# Mutating a minibinder against a Dabb family protein

The target is a Dabb family protein from *Lachnoclostridium* sp.

Target sequence: MGRVIKKGVAYDTTYCNVSEAEGRTQKENTVIAKKMLEKLLGIVPTLKSLSVKLNHALANQENYDLVLISEFDNLEALQEYIVHPAHKEVSDFIGKVREKRACIDFEI

Starting binder sequence: RKWVRIEVIANENASPETLEENELAAEGIAEIMSDDLSPEERRELFERILERFREKGLTKGAEMLRFLYRQFFQ

Computed backbone of the complex, before any changes:
Amino acid sequence: MGRVIKKGVAYDTTYCNVSEAEGRTQKENTVIAKKMLEKLLGIVPTLKSLSVKLNHALANQENYDLVLISEFDNLEALQEYIVHPAHKEVSDFIGKVREKRACIDFEI
Amino acid sequence: RKWVRIEVIANENASPETLEENELAAEGIAEIMSDDLSPEERRELFERILERFREKGLTKGAEMLRFLYRQFFQ
């Protein structure tokens, strides 16, 4: 079986972006994500606590950019947080600027 | 009782090894938090888990484990 040669697809490159979007670094996006996440504590009623920490600028940059620790009264509260529109907006932003995450949910 | 979510968000350049070690560190914290341990017992368990990470060469995971421990127990 030979290789498949795909024809180019014409795509629309028209953007209505502000200049900041074009110039933003990964570190700037991480700070934005932290601020968006911290606002959720006042918006999502089932979110009982939230801690967001950024990797130290002088630390190993390969370890992580951001760590998030959040607490809920029960599993239903956690599920409501996951599907909350405000959380989805932040999650969508994080997905656009970050691709890798490790996540664990547990009861204590 | 309560539920906790730990999320470690790495940039797109993070290696598969780094991502796995971050997950192992989060699991280590979950182990420490799942029992009714005194502060001293919790510290002892943390130190044992940390030593296991070091013995296996999980340097990035050990760093993450220490960071998470400080967030929950400092």

All structures and binding changes here were predicted by computer, not measured in the lab.

## V4Y+K60V

The binder's V4, on its strand, paired backbones with target F106 and packed against F106 and I108; K60, in helix 3, formed a salt bridge with target E62. In simulations, this candidate was predicted to bind far less favorably than the starting design, the initial baseline. No reliable pose emerged. Tyrosine may have crowded the strand, and valine could not keep the salt bridge.

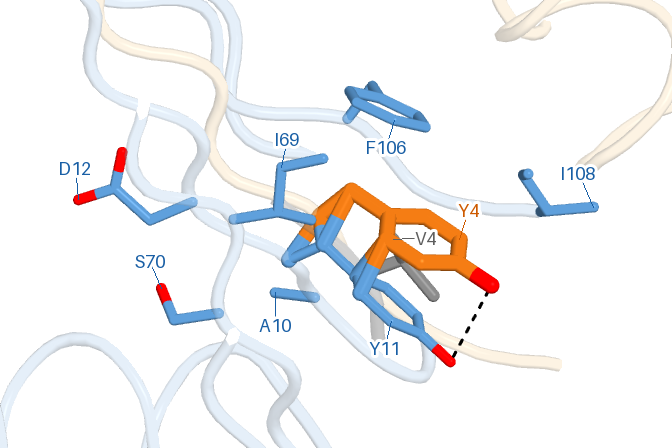
V4Y with target I69, F106 and I108, showing the old side chain gray, the new one orange and target residues blue. Here and below, any dashes link polar atoms that lie close in one sampled model; the text goes by what most predictions agree on, which may be fewer bonds.

## L19V+K60W

Binder L19, in helix 1, rested against target K100, while K60 paired with E62. Bearing these mutations, the binder was predicted to bind much less strongly. Its placement was uncertain, although losing the lysine was again a possible cause.

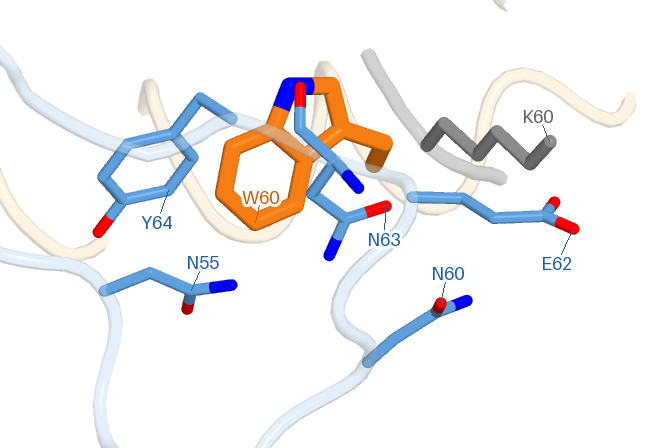
K60W overlaid on the baseline pose, with target E62, N63 and Y64.

## I9L+F67M

The binder's strand residue I9 made backbone hydrogen bonds to target D65 and L66 and touched L66 and I94; F67, in helix 3, lay against target K53 and V67. Carrying both mutations, the binder was severely impaired in predicted binding. Without a dependable pose, neither could be singled out.

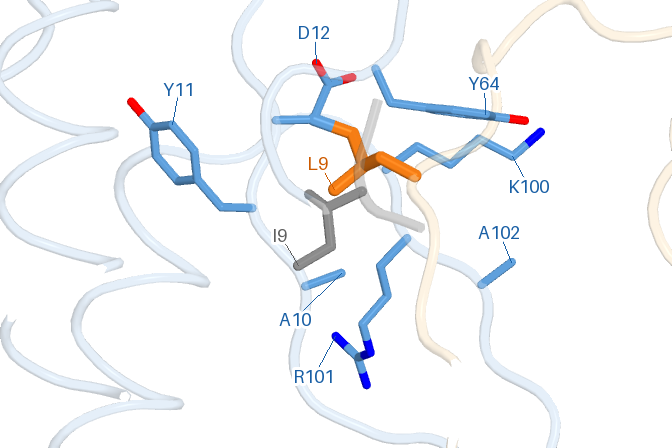
I9L with target Y64, K100 and R101.

## I6A+A26P

Binder I6 paired backbones with target I104 and packed against F106, while A26, in helix 1, grazed I104. The computed verdict was strongly unfavorable. The complex could not be placed reliably; alanine removes hydrophobic bulk and proline disrupts helices, so either could have hurt.

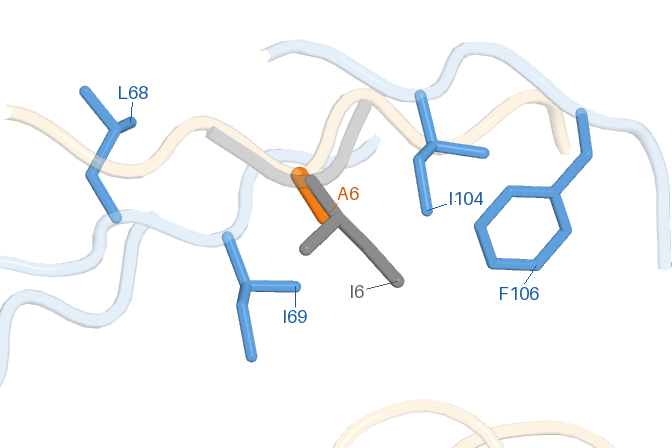
I6A with target I69, I104 and F106.

## N22Y+E23Q

In the binder's helix 1, N22 hydrogen-bonded to the backbone of target N63, and E23 brushed A102. The candidate was computed to bind far more favorably and became the baseline. Y22 packed against target N63 and Y64, while Q23 packed on A102 and hydrogen-bonded to the C103 backbone. Added aromatic surface and a new hydrogen bond donor probably anchored the helix together.

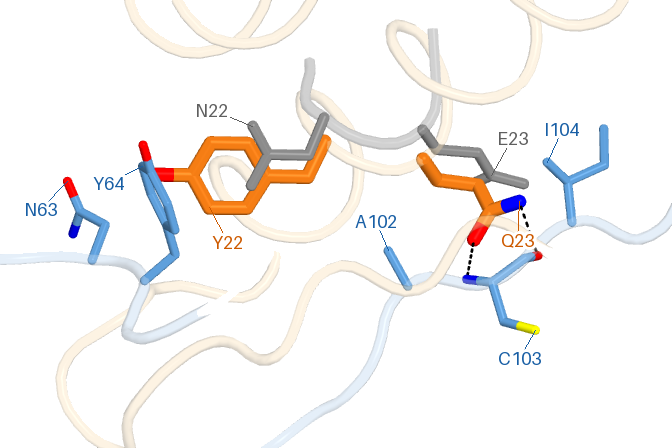
N22Y+E23Q with target N63, Y64, A102 and C103.

## K2N+V8M

On the binder's strand, K2 formed a salt bridge with target E71 and paired backbones with I108; V8 touched Y64 and V67 and paired with A102. With these mutations, predicted binding was much weaker. Both backbone pairings survived, but N2 lost target E71 and M8 traded packing on Y64 for A102, suggesting that pairing alone was insufficient.

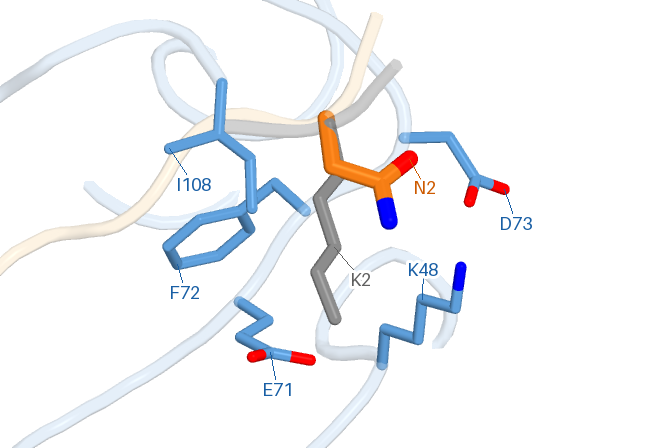
K2N with target E71 and I108.

## N11F+S34N

The binder's loop residue N11 hydrogen-bonded to target E62, N63 and D65; S34, in helix 1, skimmed F106 and E107. The candidate was heavily impaired in modelled binding. No trustworthy pose formed, perhaps because a large nonpolar ring suited that polar patch poorly.

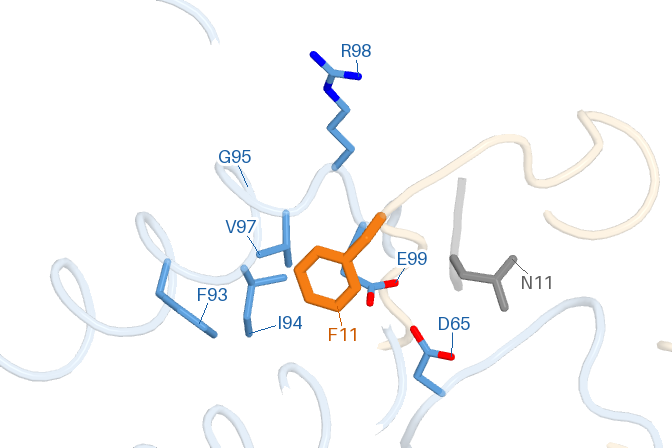
N11F overlaid on the baseline pose, with target D65, R98 and E99.

## A10N+E27Q

Binder A10 ended the strand, pairing with and touching target K100, and E27, in helix 1, rested on I104. The prediction was strongly unfavorable. Q27 kept its contact, while N10 kept its backbone bond but packed on target Y64 instead. Binder I9, L19 and Y22 each lost a contact, so the larger residue at position 10 may have unsettled its neighbors.

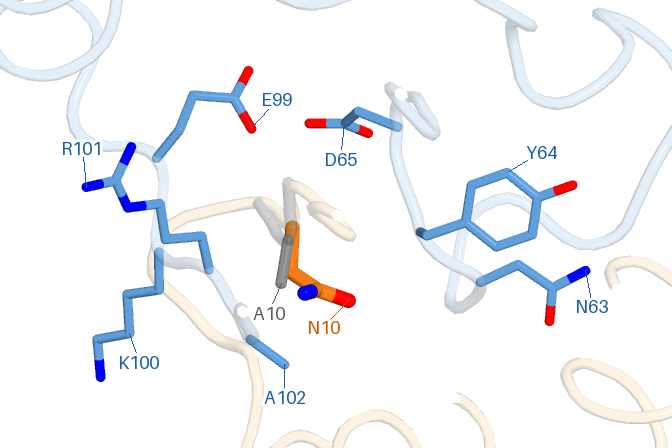
A10N with target Y64, K100 and A102.

## V8D+T18G

Binder V8 sat against target Y64 and V67 and paired with A102, whereas T18, in helix 1, only grazed N63. In simulations, predicted binding was far less favorable. The pose shifted and neither new residue held a steady contact. Burying a charge among nonpolar groups was probably costly, and glycine may have loosened the helix.

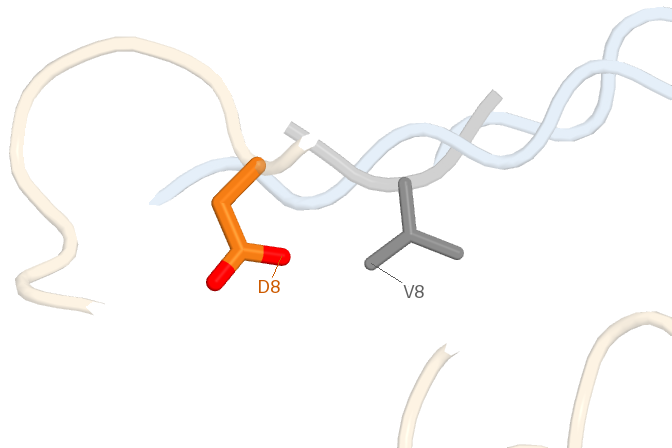
V8D, with the baseline binder overlaid on the new pose and no target residue near enough to draw.

## E7S+I9L

The binder's E7 paired with target L68, touched L68 and C103, and formed a salt bridge with R101; I9 packed against L66 and R101. Predicted binding strength was essentially unchanged, and the baseline stayed. Both residues kept their backbone bonds. S7 gave up the salt bridge, but L9 reached target I94 and binder E12 paired with R98, possibly compensating. Leucine was thus tolerable here, casting more suspicion on the earlier F67M.

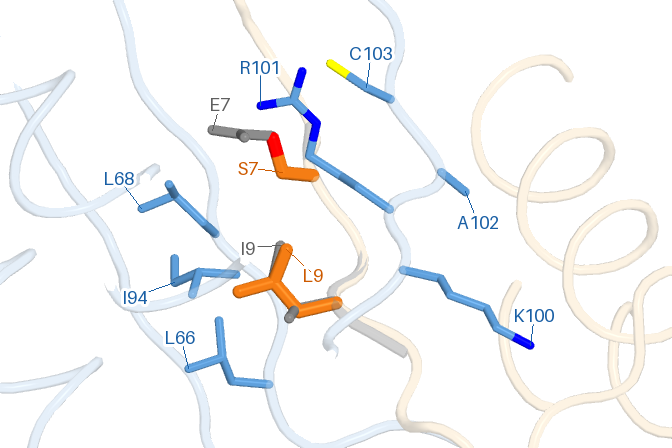
E7S+I9L with target L66, L68, I94 and R101.

## N11G+A14V

In the binder's loop, N11 bonded to target E62, N63 and D65, while A14 touched N63 and made a backbone hydrogen bond to K100. The candidate improved in predicted binding and became the baseline. The G11 backbone bonded to target D65 and E99, and V14 added packing against E62. Glycine's flexibility may have let the loop settle while valine filled more space.

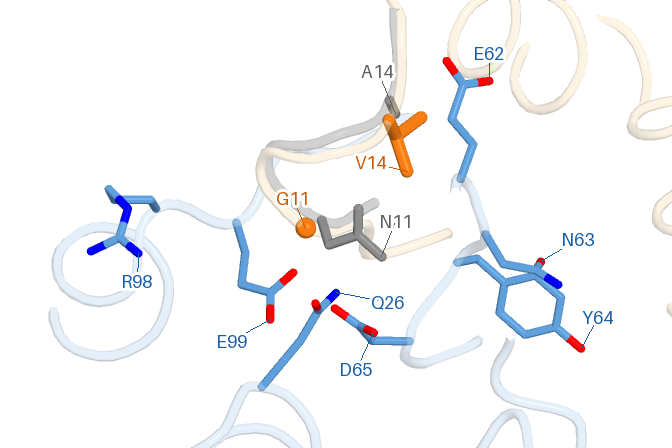
N11G+A14V with target E62, N63, D65 and E99.

## E7R+A10Q

Binder E7 held its salt bridge to target R101, and A10 paired backbones with K100. The computed verdict was sharply unfavorable. No pose was convincing, but arginine facing target R101 would be expected to repel it, and glutamine may have crowded the strand's end.

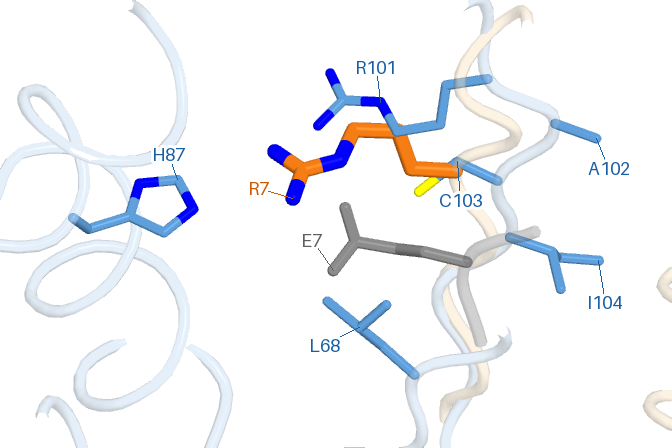
E7R overlaid on the baseline pose, with target L68, R101 and C103.

## F67L+L68M

In the binder's helix 3, F67 covered target K53 and V67, and L68 lightly touched V67 and I69. The candidate was predicted to bind less favorably than the baseline. L67 left both partners for target Y64, while M68 packed on V67. Together with F67M, this suggested that the broad aromatic ring was hard to replace.

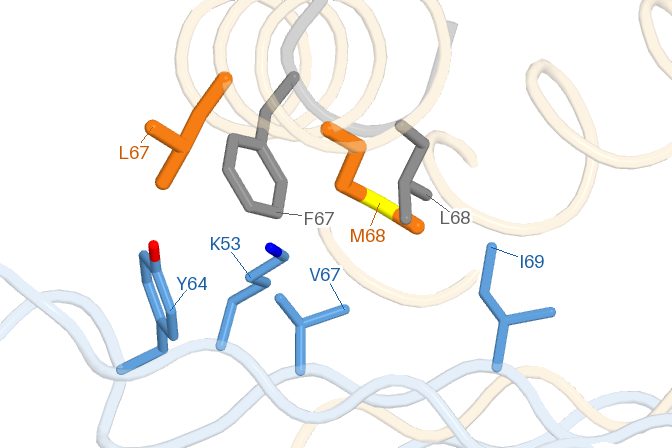
F67L+L68M with target K53, Y64, V67 and I69.

## W3Y+T18Q

The binder's strand residue W3 paired with target F72 and touched N74, L75 and D105 through E107; T18 now hydrogen-bonded to E62. Bearing these mutations, the binder was predicted to bind much more weakly. Y3 lost target D105, Q18 lost its hydrogen bond, and binder Y22 lost its bonds to N63 and Y64. Reduced ring coverage and a disturbed polar network could both have contributed.

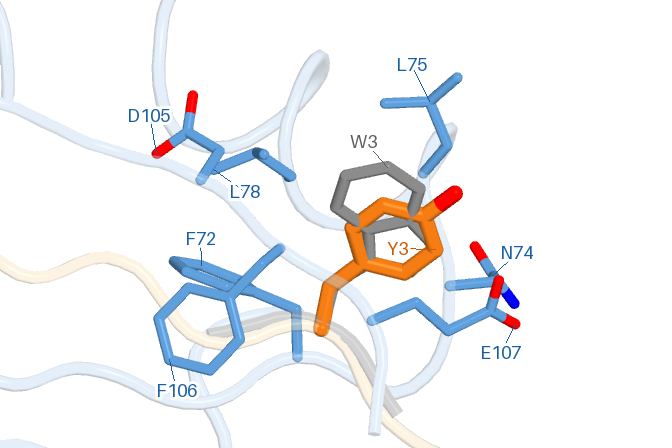
W3Y with target N74, L75, D105 and F106.

## V4I+A26L

Binder V4 packed against target F106 and I108, while A26 scarcely reached I104. Carrying both mutations, the binder improved in modelled binding and became the baseline. I4 added target E71, and L26 spanned A102, C103 and I104. These larger aliphatic side chains probably filled spare room, though their shares could not be separated.

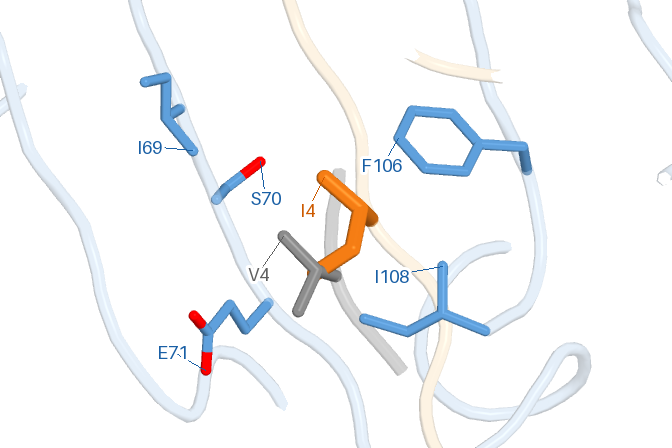
V4I with target E71, F106 and I108.

## E7S+G11R

Binder E7 formed the salt bridge with target R101, and G11's backbone bonded to D65 and E99. The prediction was unfavorable. S7 lost its bridge; R11 gained one with target D65 and touched Q26, but its backbone bonds vanished, as did those of binder V14 and S15. Since E7S had been tolerated alongside I9L, a rearranged loop seemed the likelier cause.

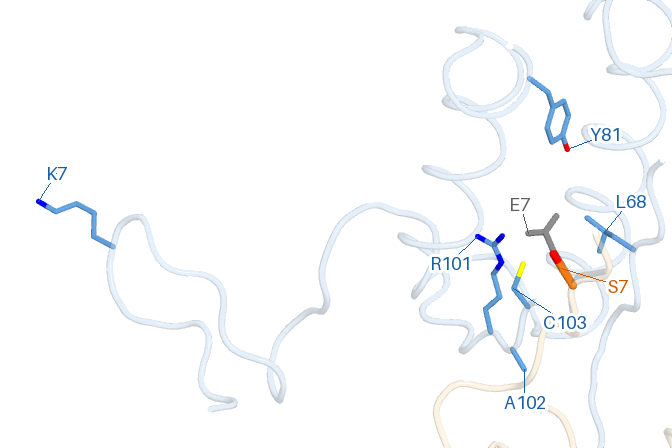
E7S with target L68, R101 and C103.

## V14R+E31V

The binder's V14 packed against target E62 and N63 and bonded through its backbone to K100; E31, in helix 1, had no lasting target contact. From the simulations, this candidate was expected to bind far less favorably. No reliable pose was available to explain it, though arginine may have been too long for the loop's site.

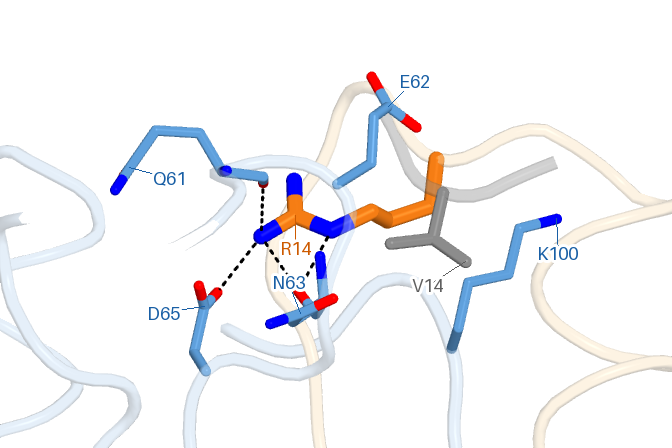
V14R with target E62, N63 and K100.

## K2R+L26S

Binder K2 engaged target E71 and I108, and L26 covered A102 through I104. With these mutations, predicted binding was much weaker. R2 retained all of lysine's contacts, whereas S26 merely brushed target I104, pointing to lost hydrophobic packing at position 26 as the likelier cause.

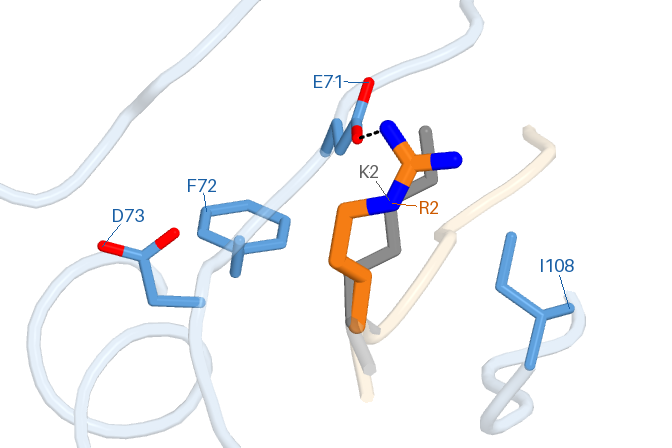
K2R with target E71 and I108.

## I4L+E7R

Binder I4 touched target E71, F106 and I108, while E7 paired with L68 and formed a salt bridge with R101. The candidate was greatly impaired in modelled binding. The pose shifted, L4 lost target E71, and R7 lost its backbone pairing and sat near the like-charged R101. Repulsion was a plausible cause in both E7R candidates.

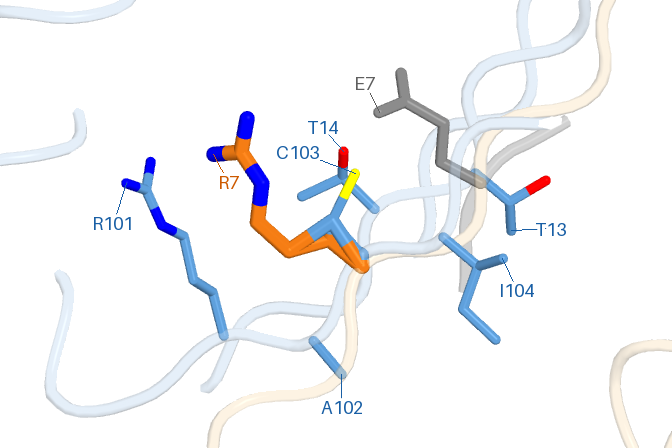
E7R with target R101 and C103, the baseline binder overlaid on the new pose.

## What this target wants from a binder

The best design carried V4I+N11G+A14V+N22Y+E23Q+A26L. It was predicted to bind far better than the start, with a confidently modelled interface.

Final binder sequence: RKWIRIEVIAGENVSPETLEEYQLALEGIAEIMSDDLSPEERRELFERILERFREKGLTKGAEMLRFLYRQFFQ

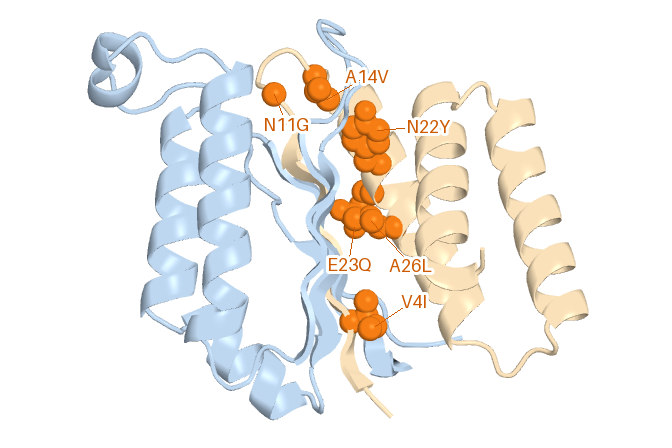
The final complex, with the target pale blue, the binder pale orange and mutated side chains as orange spheres.

Because mutations came in pairs, preferences at single positions remain inferences. The predictions favor a binder strand, residues 2–10, that pairs with target backbone on both sides, along D65–F72 and K100–I108. On it they favor a positive charge at 2 for target E71, tryptophan at 3, isoleucine at 4 and 6, valine at 8, isoleucine or leucine at 9, and alanine at 10. Glutamate at 7 complements target R101, although serine was tolerated in one combination.

Beyond the strand, the predictions favor flexible G11 and compact V14 in the binder's loop. In helix 1 they favor T18 bonding to target E62, aromatic Y22 against Y64, a hydrogen bond donor at 23 for the C103 backbone, and leucine at 26 over A102–I104. In helix 3 they favor keeping K60 near target E62 and F67 over K53 and V67.

They disfavor a positive charge at binder position 7, a negative one at 8, bulky residues at 10, 11 or 14, and proline or serine at 26.